An aspartate in a short loop sets a negative charge among the mostly uncharged residues of this site. The target is the FUZ/MON1/HPS1 first Longin domain-containing protein from a Euryarchaeota archaeon, possibly just one domain of it, and the binder is a nanobody. All structures and binding changes described here come from computation, with no laboratory measurement.

Target sequence: MFQARRYSIKAVFLTFHDGTLIGAKTKPGETTIDQDLFGATLDVIQNFMRTSFPILRGKSLSSIVHGTYTLVIEKARYCYLTVVLEGEETDQLRRQMRDVLITFEAQNRPALQKWQGVPSEARGTEQLLTGFFVESPLV

Starting nanobody: EVQLVESGGGLVQAGGSLGLSCSASGLISSLNMFGWYRQAPGKQREFVARIIGADNTYYADTVKGRFTISRDNAKNTVYLQMNSLKPEDTAVYYCSSVDIYVEEYWGQGTLVTVSS

Structure prediction before any mutation:
Amino acid sequence: MFQARRYSIKAVFLTFHDGTLIGAKTKPGETTIDQDLFGATLDVIQNFMRTSFPILRGKSLSSIVHGTYTLVIEKARYCYLTVVLEGEETDQLRRQMRDVLITFEAQNRPALQKWQGVPSEARGTEQLLTGFFVESPLV
Amino acid sequence: EVQLVESGGGLVQAGGSLGLSCSASGLISSLNMFGWYRQAPGKQREFVARIIGADNTYYADTVKGRFTISRDNAKNTVYLQMNSLKPEDTAVYYCSSVDIYVEEYWGQGTLVTVSS
């Protein structure tokens, strides 16, 4: 059985709830994403967190459209995970995002409880981010 | 490559004021976050203040109301204005930045000594 609809993940951002970056990764080999797209996307995420964070309670947003991309955001206790994609998100993607985010927070709870804004004080960030890009369609 | 250089440290009496500067140079167009940290002798480095984007600021409770972080994007410089200084503020103050690729940059630090 083939899926009728696909998405292509272009970038992933991991942020603390105050907007500080913990990690970010673009699709390996992708040449269509540039520094301006990254900066603009980060501005959208950080502005959203500043203006909307107090209102949102325990639920993910549907999606945010930014140019040709869709931003899929999942929230946990301390962090947000944002997937930038072209196409349409799936429930499976949302479950994956939540699972890895919860695991990440459990692994880093002491650092996140007293988060200093220093990305290198978190563990497992690269493994989390890379996991969105290592699942080849060739499976 | 990004380089951060702090300046403005020195000796000041309790109750006084001191302004710190952090100049950024190199590939600075991707810098998004700046922070000030401090480390007193024999203690762990602690967060002081941070600015995200143009004006989204955060402060440690111990400095809130006394310290102000600000940013001049045209000069690629971040400032820490420290007022009502206490002996407990004595530390080496470090400027830090994080770019959109989440690379960390640190200055070498500037010593602030607050005498009674």
């Amino acid at each position: 059985m083939f899926q009728a609809r696909r998405y292509s993940i272009k970038a992933v951002f991991l942020t603390f709830h105050d907007g500080t970056l913990i990690g970010a990764k673009t699709k390996p080999g992708e040449t269509t994403i540039d520094q301006d797209l990254f900066g603009a996307t980060l501005d959208v995420i950080q502005n959203f967190m500043r203006t909307s964070f107090p209102i949102l309670r325990g639920k993910s947003l549907s999606s945010i459209v930014h140019g040709t991309y869709t931003l899929v955001i999942e929230k946990a206790r301390y962090c947000y995970l944002t997937v930038v994609l072209e196409g349409e998100e799936t429930d499976q993607l949302r479950r994956q995002m939540r699972d890895v985010l919860i695991t990440f927070e459990a692994q880093n709870r002491p650092a996140l409880q007293k988060w200093q804004g220093v990305p290198s004080e978190a563990r497992g960030t690269e493994q989390l981010l890379t996991g969105f890009f290592v699942e080849s369609p060739l499976v | 490559e990004v380089q951060l250089v702090e300046s403005g440290g020195g000796l000041v009496q309790a109750g006084g004021s001191l302004g710190l500067s952090c100049s950024a140079s190199g590939l600075i167009s991707s810098l998004n976050m700046f922070g000030w940290y401090r480390q007193a002798p024999g203690k762990q480095r602690e967060f002081v203040a941070r600015i995200i984007g143009a004006d989204n600021t955060y402060y440690a409770d111990t400095v809130k109301g006394r310290f102000t972080i600000s940013r001049d994007n045209a000069k690629n410089t971040v400032y820490l204005q420290m007022n009502s200084l206490k002996p407990e503020d004595t530390a080496v103050y470090y400027c830090s930045s994080v770019d959109i690729y989440v690379e960390e940059y640190w200055g070498q630090g500037t010593l602030v000594t607050v005498s009674s």

Numbering is sequential along each chain and follows no antibody scheme. The aspartate, target D18, begins in a salt bridge with binder R50 of CDR2. CDR1 hydrogen-bonds to the target's helical Q35 and Q46, CDR3 reaches from F38 and L42 across to P119 and S120, and the framework leans on the loop holding Q116 and V118. Each candidate makes substitutions in the incumbent, the best design so far, and is compared with it.

## Candidate 1

V to T at position 98, in CDR3, is predicted to impair binding. Valine rests against target P119, whereas threonine only grazes it. Trading a methyl for a hydroxyl may suit the nonpolar proline ring less well in this setting. The starting design remains the incumbent.

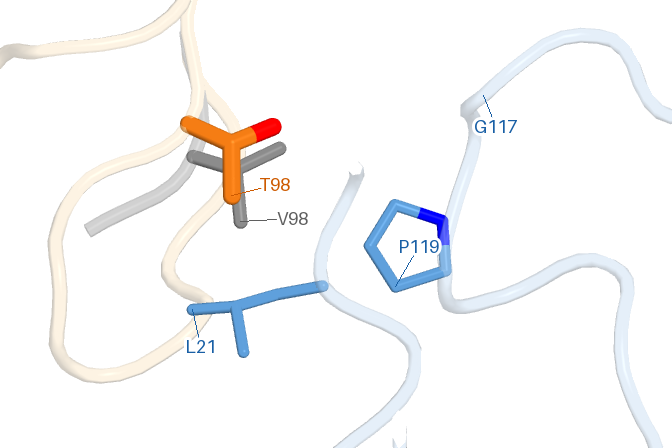
V to T at position 98, with the old side chain gray, the new one orange, and target L21, G117 and P119 blue. Throughout, dashed lines are the polar contacts of just the one model drawn; some don't hold up in repeat predictions, and the text doesn't count them.

## Candidate 2

S to V at position 29 and S to E at 30 in CDR1, with V to I at 98 and Y to W at 101 in CDR3, are predicted to impair binding. Valine cannot make serine's hydrogen bond to target Q35, and E30 only brushes the surface. I98 still meets target P119, but the bulky W101 loosens the contact with target F38. Binder N32 also loses its bond to target Q46. The set is dropped, with no single cause identifiable.

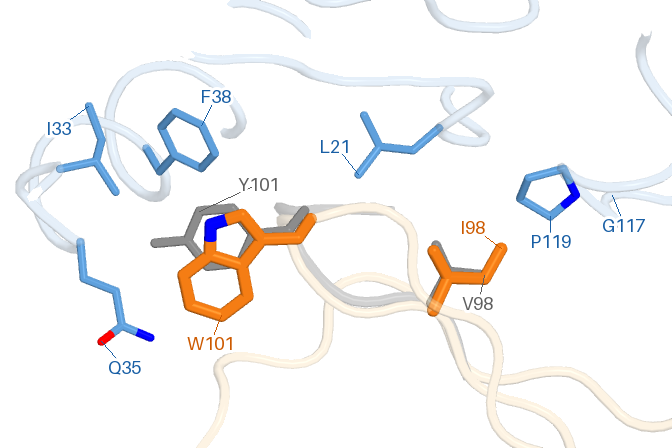
V to I at position 98 and Y to W at 101, near target Q35, F38 and P119.

## Candidate 3

This candidate combines S to R at position 29, S to N at 30, D to E at 99 and Y to F at 101, and is predicted to impair binding severely. In the incumbent, S29 bonds to target Q35 and Y101 lies against target F38, while S30 and D99 are peripheral. The variant has no reliable placement on the target, so its contacts cannot be read, and it is discarded.

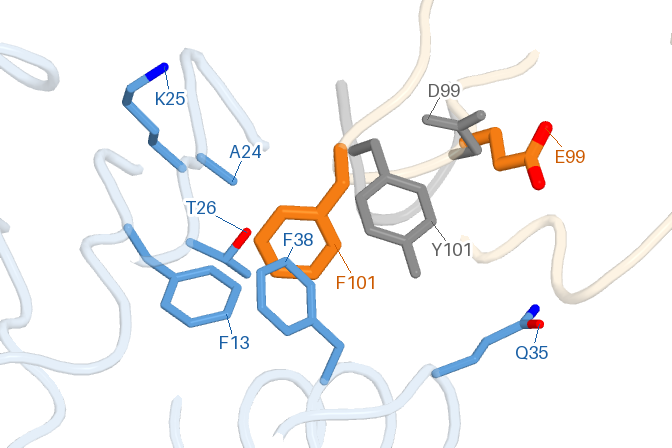
Y to F at position 101 and D to E at 99, overlaid on the earlier pose near target A24, Q35 and F38.

## Candidate 4

R to Y at position 50, in CDR2, is predicted to impair binding greatly. The arginine pairs with target D18, lies against T20 and donates a hydrogen bond to the backbone of Q116, linking separate target loops. With tyrosine, no dependable complex emerges. A neutral, rigid ring probably cannot replace that charge and reach, and the incumbent keeps R50.

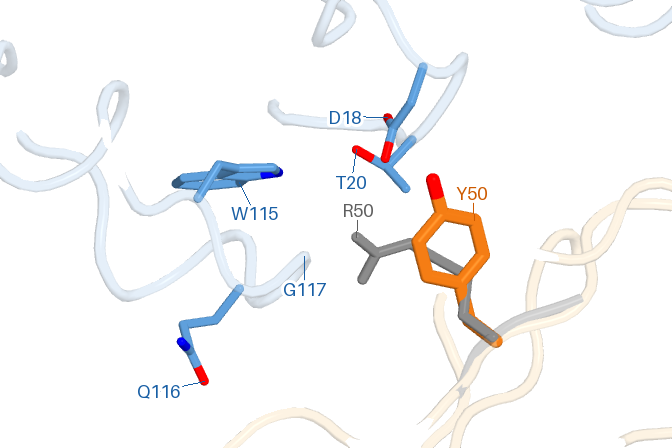
R to Y at position 50, superimposed on the earlier pose beside target D18, T20 and Q116.

## Candidate 5

With S to L at position 29, N to Q at 32, Y to F at 101 and E to I at 104, the prediction is sharply impaired binding. The original CDR1 residues hydrogen-bond to target Q35 and Q46, while in CDR3, Y101 contacts target F38 and E104 bonds to target S120. Leucine and isoleucine cannot supply such side-chain bonds, though the variant's position is too uncertain to show what matters most. The incumbent stands.

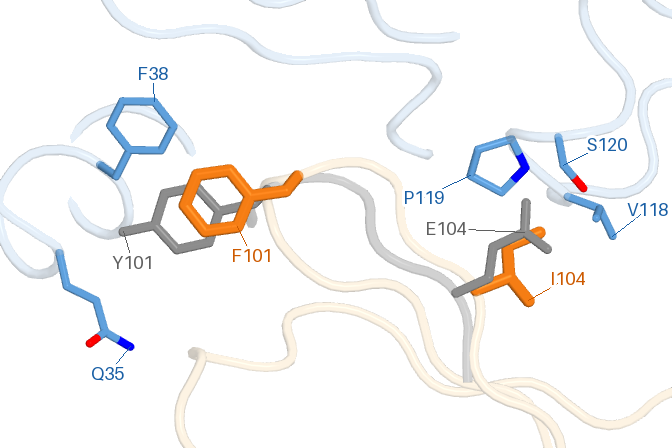
Y to F at position 101 and E to I at 104, placed on the earlier pose near target F38, P119 and S120.

## Candidate 6

M to Q at position 33, in CDR1, is predicted to improve binding. Methionine scarcely reaches target T20. Glutamine settles against it and hydrogen-bonds to the backbone of target L21 and G117, while binder Y101 gains a bond to the backbone of target Q35. The likely lesson is that exposed backbone rewards an amide, which can both donate and accept hydrogen bonds. This candidate becomes the incumbent.

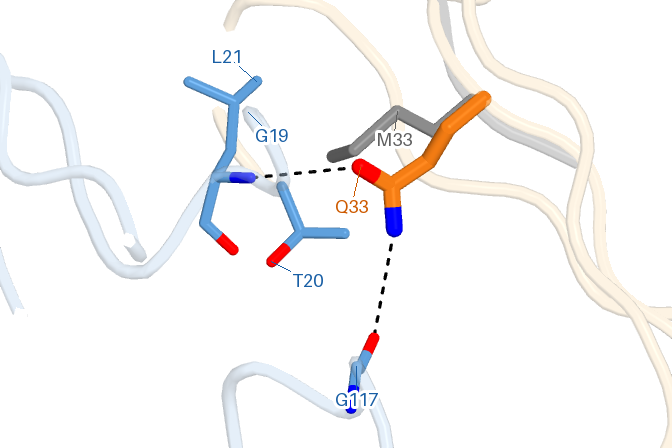
M to Q at position 33, with target T20, L21 and G117.

## Candidate 7

R to G at position 50, D to N at 99, I to P at 100 and E to D at 104 are together predicted to impair binding drastically. Glycine removes the partner of target D18. Proline replaces an isoleucine lying on target Q35, F38 and L42, and aspartate shortens the reach toward target S120; D99 had little contact to lose. No credible arrangement remains to separate these effects, and none of the substitutions is kept.

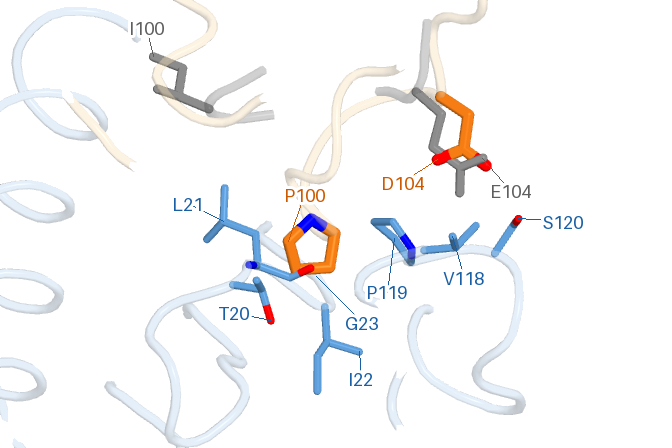
I to P at position 100 and E to D at 104, overlaid on the earlier pose near target L21, P119 and S120.

## Candidate 8

E to Y at position 104, in CDR3, is predicted to impair binding heavily. Glutamate sits against target P119 and hydrogen-bonds to both the backbone and side chain of S120. The tyrosine variant finds no convincing fit, which suggests that this helical spot favors a carboxylate's ability to accept hydrogen bonds. E104 stays.

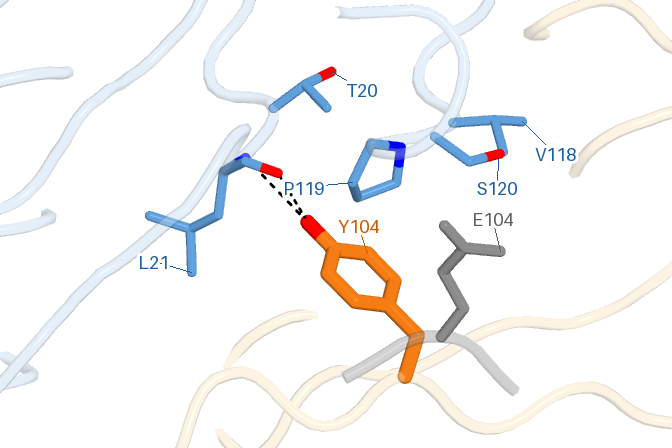
E to Y at position 104, beside target V118, P119 and S120.

## Candidate 9

I to T at position 28, N to Y at 32 and F to Y at 34 in CDR1, plus V to T at 98, are predicted to improve binding. Like asparagine, Y32 contacts target L42 and bonds to Q46, but it also covers L21 and bonds to the backbone of G19. T28 only skims target Q35, and Y34 makes no lasting contact. T98 now sits against target P119, so its effect may depend on its neighbors.

Binder Q33 gains packing on target L21 but gives up its bond to G117, and the contacts of binder F47 and R50 also shift. The whole set enters the incumbent, although this comparison cannot apportion the credit.

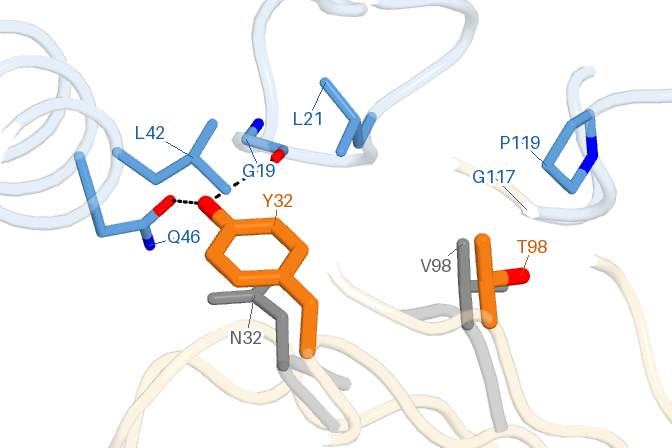
N to Y at position 32 and V to T at 98, with target G19, L21, L42, Q46 and P119.

## Candidate 10

Y to N at position 32, a reversion, is predicted to impair binding. Asparagine retains target L42 but loses G19, L21 and Q46, and binder T98 and E104 slip from target P119 and V118. Made alone, this substitution shows that Y32 contributes, probably because its ring covers the leucines while its hydroxyl reaches polar partners. The incumbent retains tyrosine.

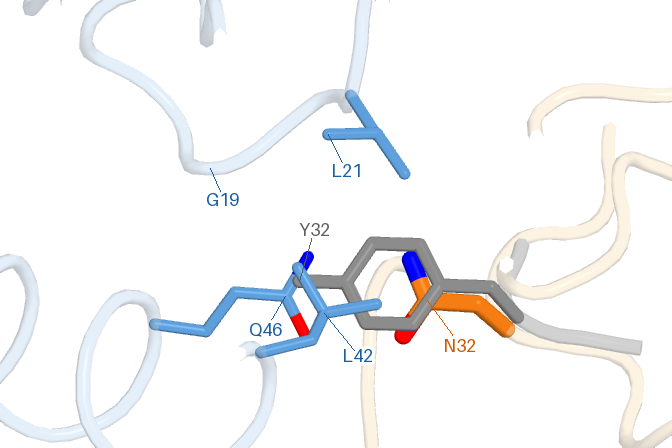
Y to N at position 32, among target G19, L21, L42 and Q46.

## Candidate 11

A large impairment of binding is predicted for T to L at position 28, Y to F at 58, Y to W at 101 and E to P at 104. T28 is marginal, but Y58 in CDR2 lies against target D18, Y101 against target Q35 and F38, and E104 bonds to target S120. Proline cannot reproduce those bonds and may distort CDR3. The modelled complex is too uncertain to test that idea, and the incumbent is unchanged.

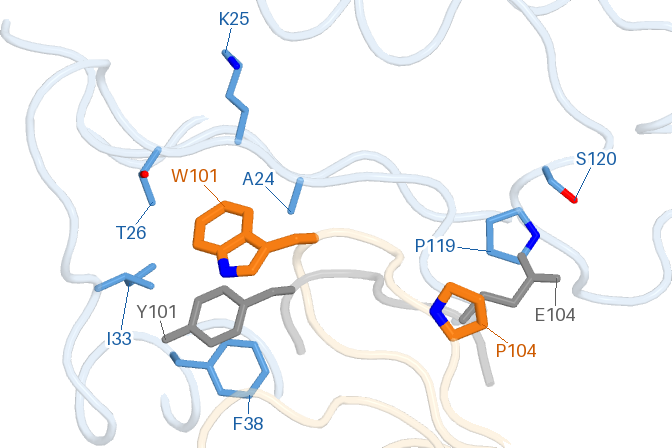
Y to W at position 101 and E to P at 104, near target F38, P119 and S120.

## Candidate 12

S to P at position 29, Y to R at 32, I to F at 52 and Y to R at 58 are predicted to impair binding markedly. P29 gives up a faint contact with target Q35, and R32 merely grazes target G39 and L42, losing tyrosine's hydrogen bonds. F52 preserves the packing on target D18, G19 and T20. R58 even forms a salt bridge with target D18, but a new charge pair does not rescue the set, which is rejected.

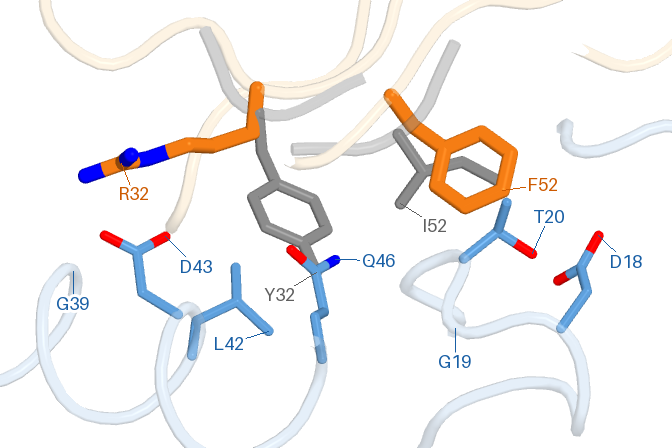
I to F at position 52 and Y to R at 32, near target D18, G19, T20, L42 and Q46.

## Candidate 13

The combination of Y to R at position 32, D to G at 55, Y to T at 101 and E to Q at 104 is predicted to impair binding severely. R32 keeps only target L42. Glycine removes the salt bridge from binder D55 in CDR2 to the target's own R50, and the small T101 no longer reaches target Q35 or F38. Q104 still touches target V118 but makes no bond to S120. Backbone bonds gained elsewhere apparently cannot compensate, so the incumbent holds.

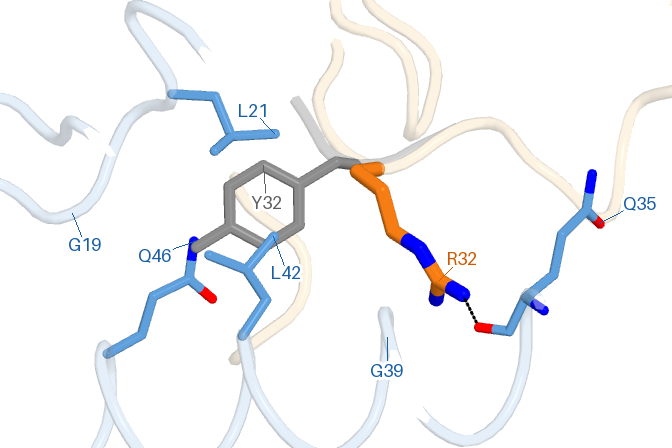
Y to R at position 32, with target G19, L21, L42 and Q46.

## Candidate 14

S to Y at position 30, N to F at 56, T to K at 98 and D to F at 99 are predicted to impair binding greatly. S30 and D99 were peripheral, but N56 in CDR2 bonded to the backbone of target D18, and T98 fitted against target P119. Every replacement is larger, so crowding is plausible, though there is no trustworthy structure to confirm it. The candidate is set aside.

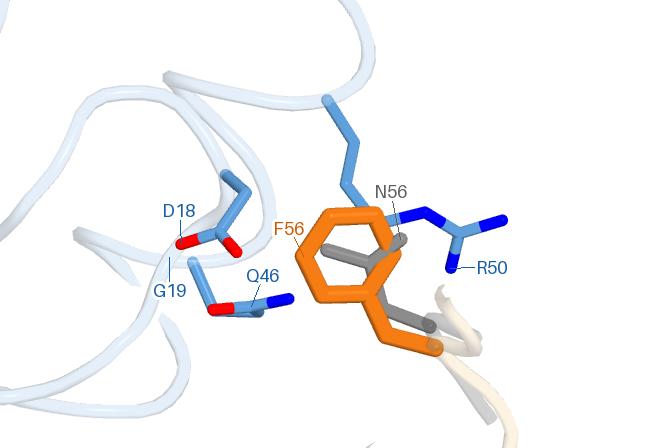
N to F at position 56, superimposed on the earlier pose near target D18, G19, Q46 and R50.

## Candidate 15

I to L at position 52, in CDR2, is predicted to impair binding sharply. Leucine keeps target G19 and T20 but leaves D18. Binder N56 loses its bond to that aspartate's backbone, and binder Q33 and Y101 lose packing on target L21 and Q35. Moving a methyl branch may disturb the fit around the loop, but these modest shifts do not fully explain so large an effect. I52 is retained.

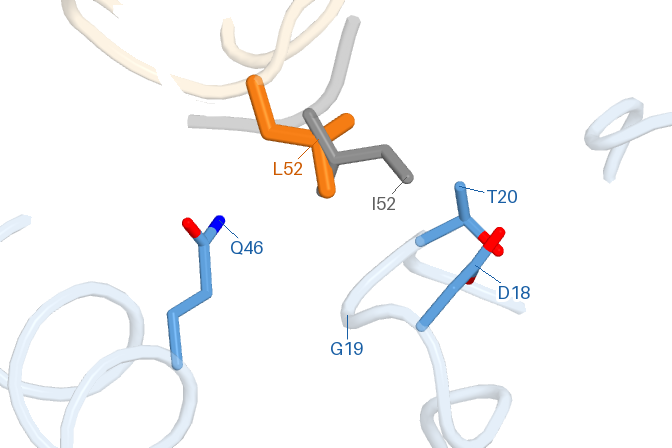
I to L at position 52, against target D18, G19 and T20.

## Candidate 16

For D to G at position 55, Y to K at 58, Y to T at 101 and E to Q at 104, the prediction is greatly impaired binding. Again the salt bridge to target R50, the packing on target F38 and the bonds to target S120 disappear, this time with binder Y32 present. K58 hardly meets target D18 despite their opposite charges. Binder S29 regains its bond to target Q35, but the incumbent stays.

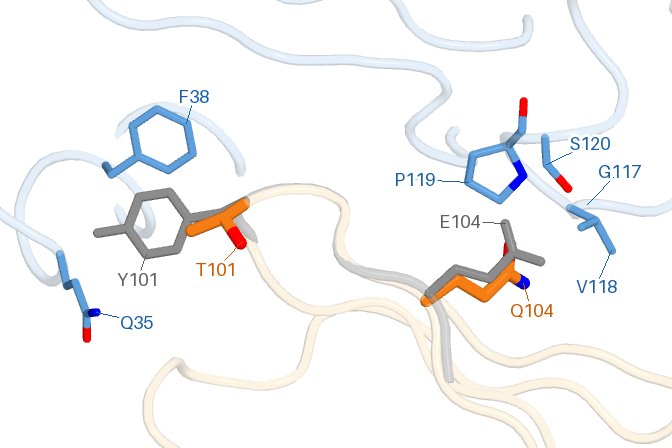
E to Q at position 104 and Y to T at 101, near target Q35, F38, V118 and S120.

## Candidate 17

Y to H at position 32, Y to M at 58, I to L at 100 and Y to F at 101 are predicted to impair binding substantially. H32 keeps target G19, L21 and L42 but misses Q46. M58 only brushes target D18, and L100 skims the helix that isoleucine pressed against. F101 maintains target Q35 and F38 and adds target I33. Several small losses of fit may add up here, and the candidate is not adopted.

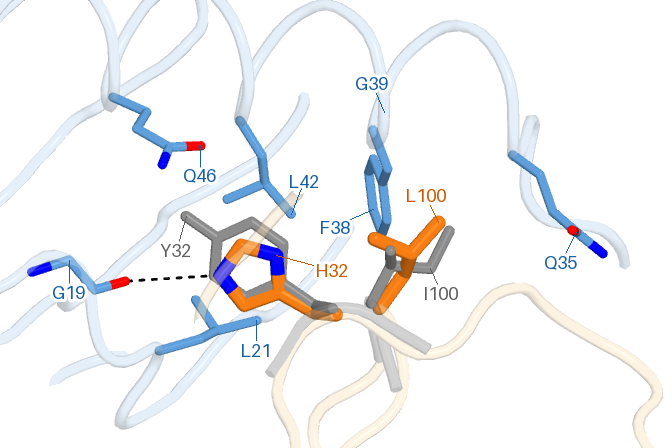
I to L at position 100 and Y to H at 32, near target G19, L21, F38, L42 and Q46.

## The resulting design

Candidate 9 is the best overall, with a confidently modelled interface and much better predicted binding than the start. It carries T28, Y32, Q33, Y34 and T98.

Final nanobody: EVQLVESGGGLVQAGGSLGLSCSASGLTSSLYQYGWYRQAPGKQREFVARIIGADNTYYADTVKGRFTISRDNAKNTVYLQMNSLKPEDTAVYYCSSTDIYVEEYWGQGTLVTVSS

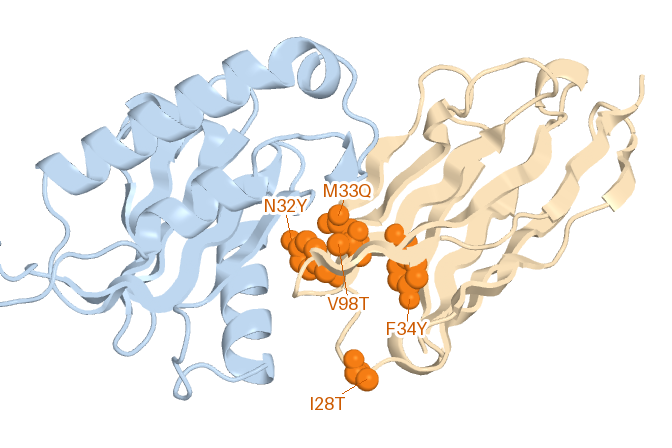
The final complex, with the target pale blue, the binder pale orange and the side chains that differ from the start as orange spheres.

## What the target favors

Along the target's loop from D18 to L21, the predictions favor side chains that both pack and hydrogen-bond. Single substitutions support tyrosine at binder position 32, bridging to the helix at L42 and Q46, and glutamine at 33, meeting the backbone. They also support arginine at 50 for target D18, isoleucine at 52 against the loop, and glutamate at 104 for target S120.

Other preferences are less certain, resting on contacts and combined substitutions. Binder I100 and an aromatic ring at 101 cover the helix around target F38, D55 pairs with target R50, and N56 and Y58 flank target D18. Binder V102 and a small residue at 98 meet target P119, while framework Y37, F47 and W106, never varied, lie against target Q116 and V118.

The predictions argue against tyrosine at binder position 50 or 104, against stripping polar anchors, and against adding a positive charge at 58 at the cost of existing contacts. They also warn against assuming that a conservative substitution is safe, since even leucine for isoleucine at 52 carries a large predicted cost.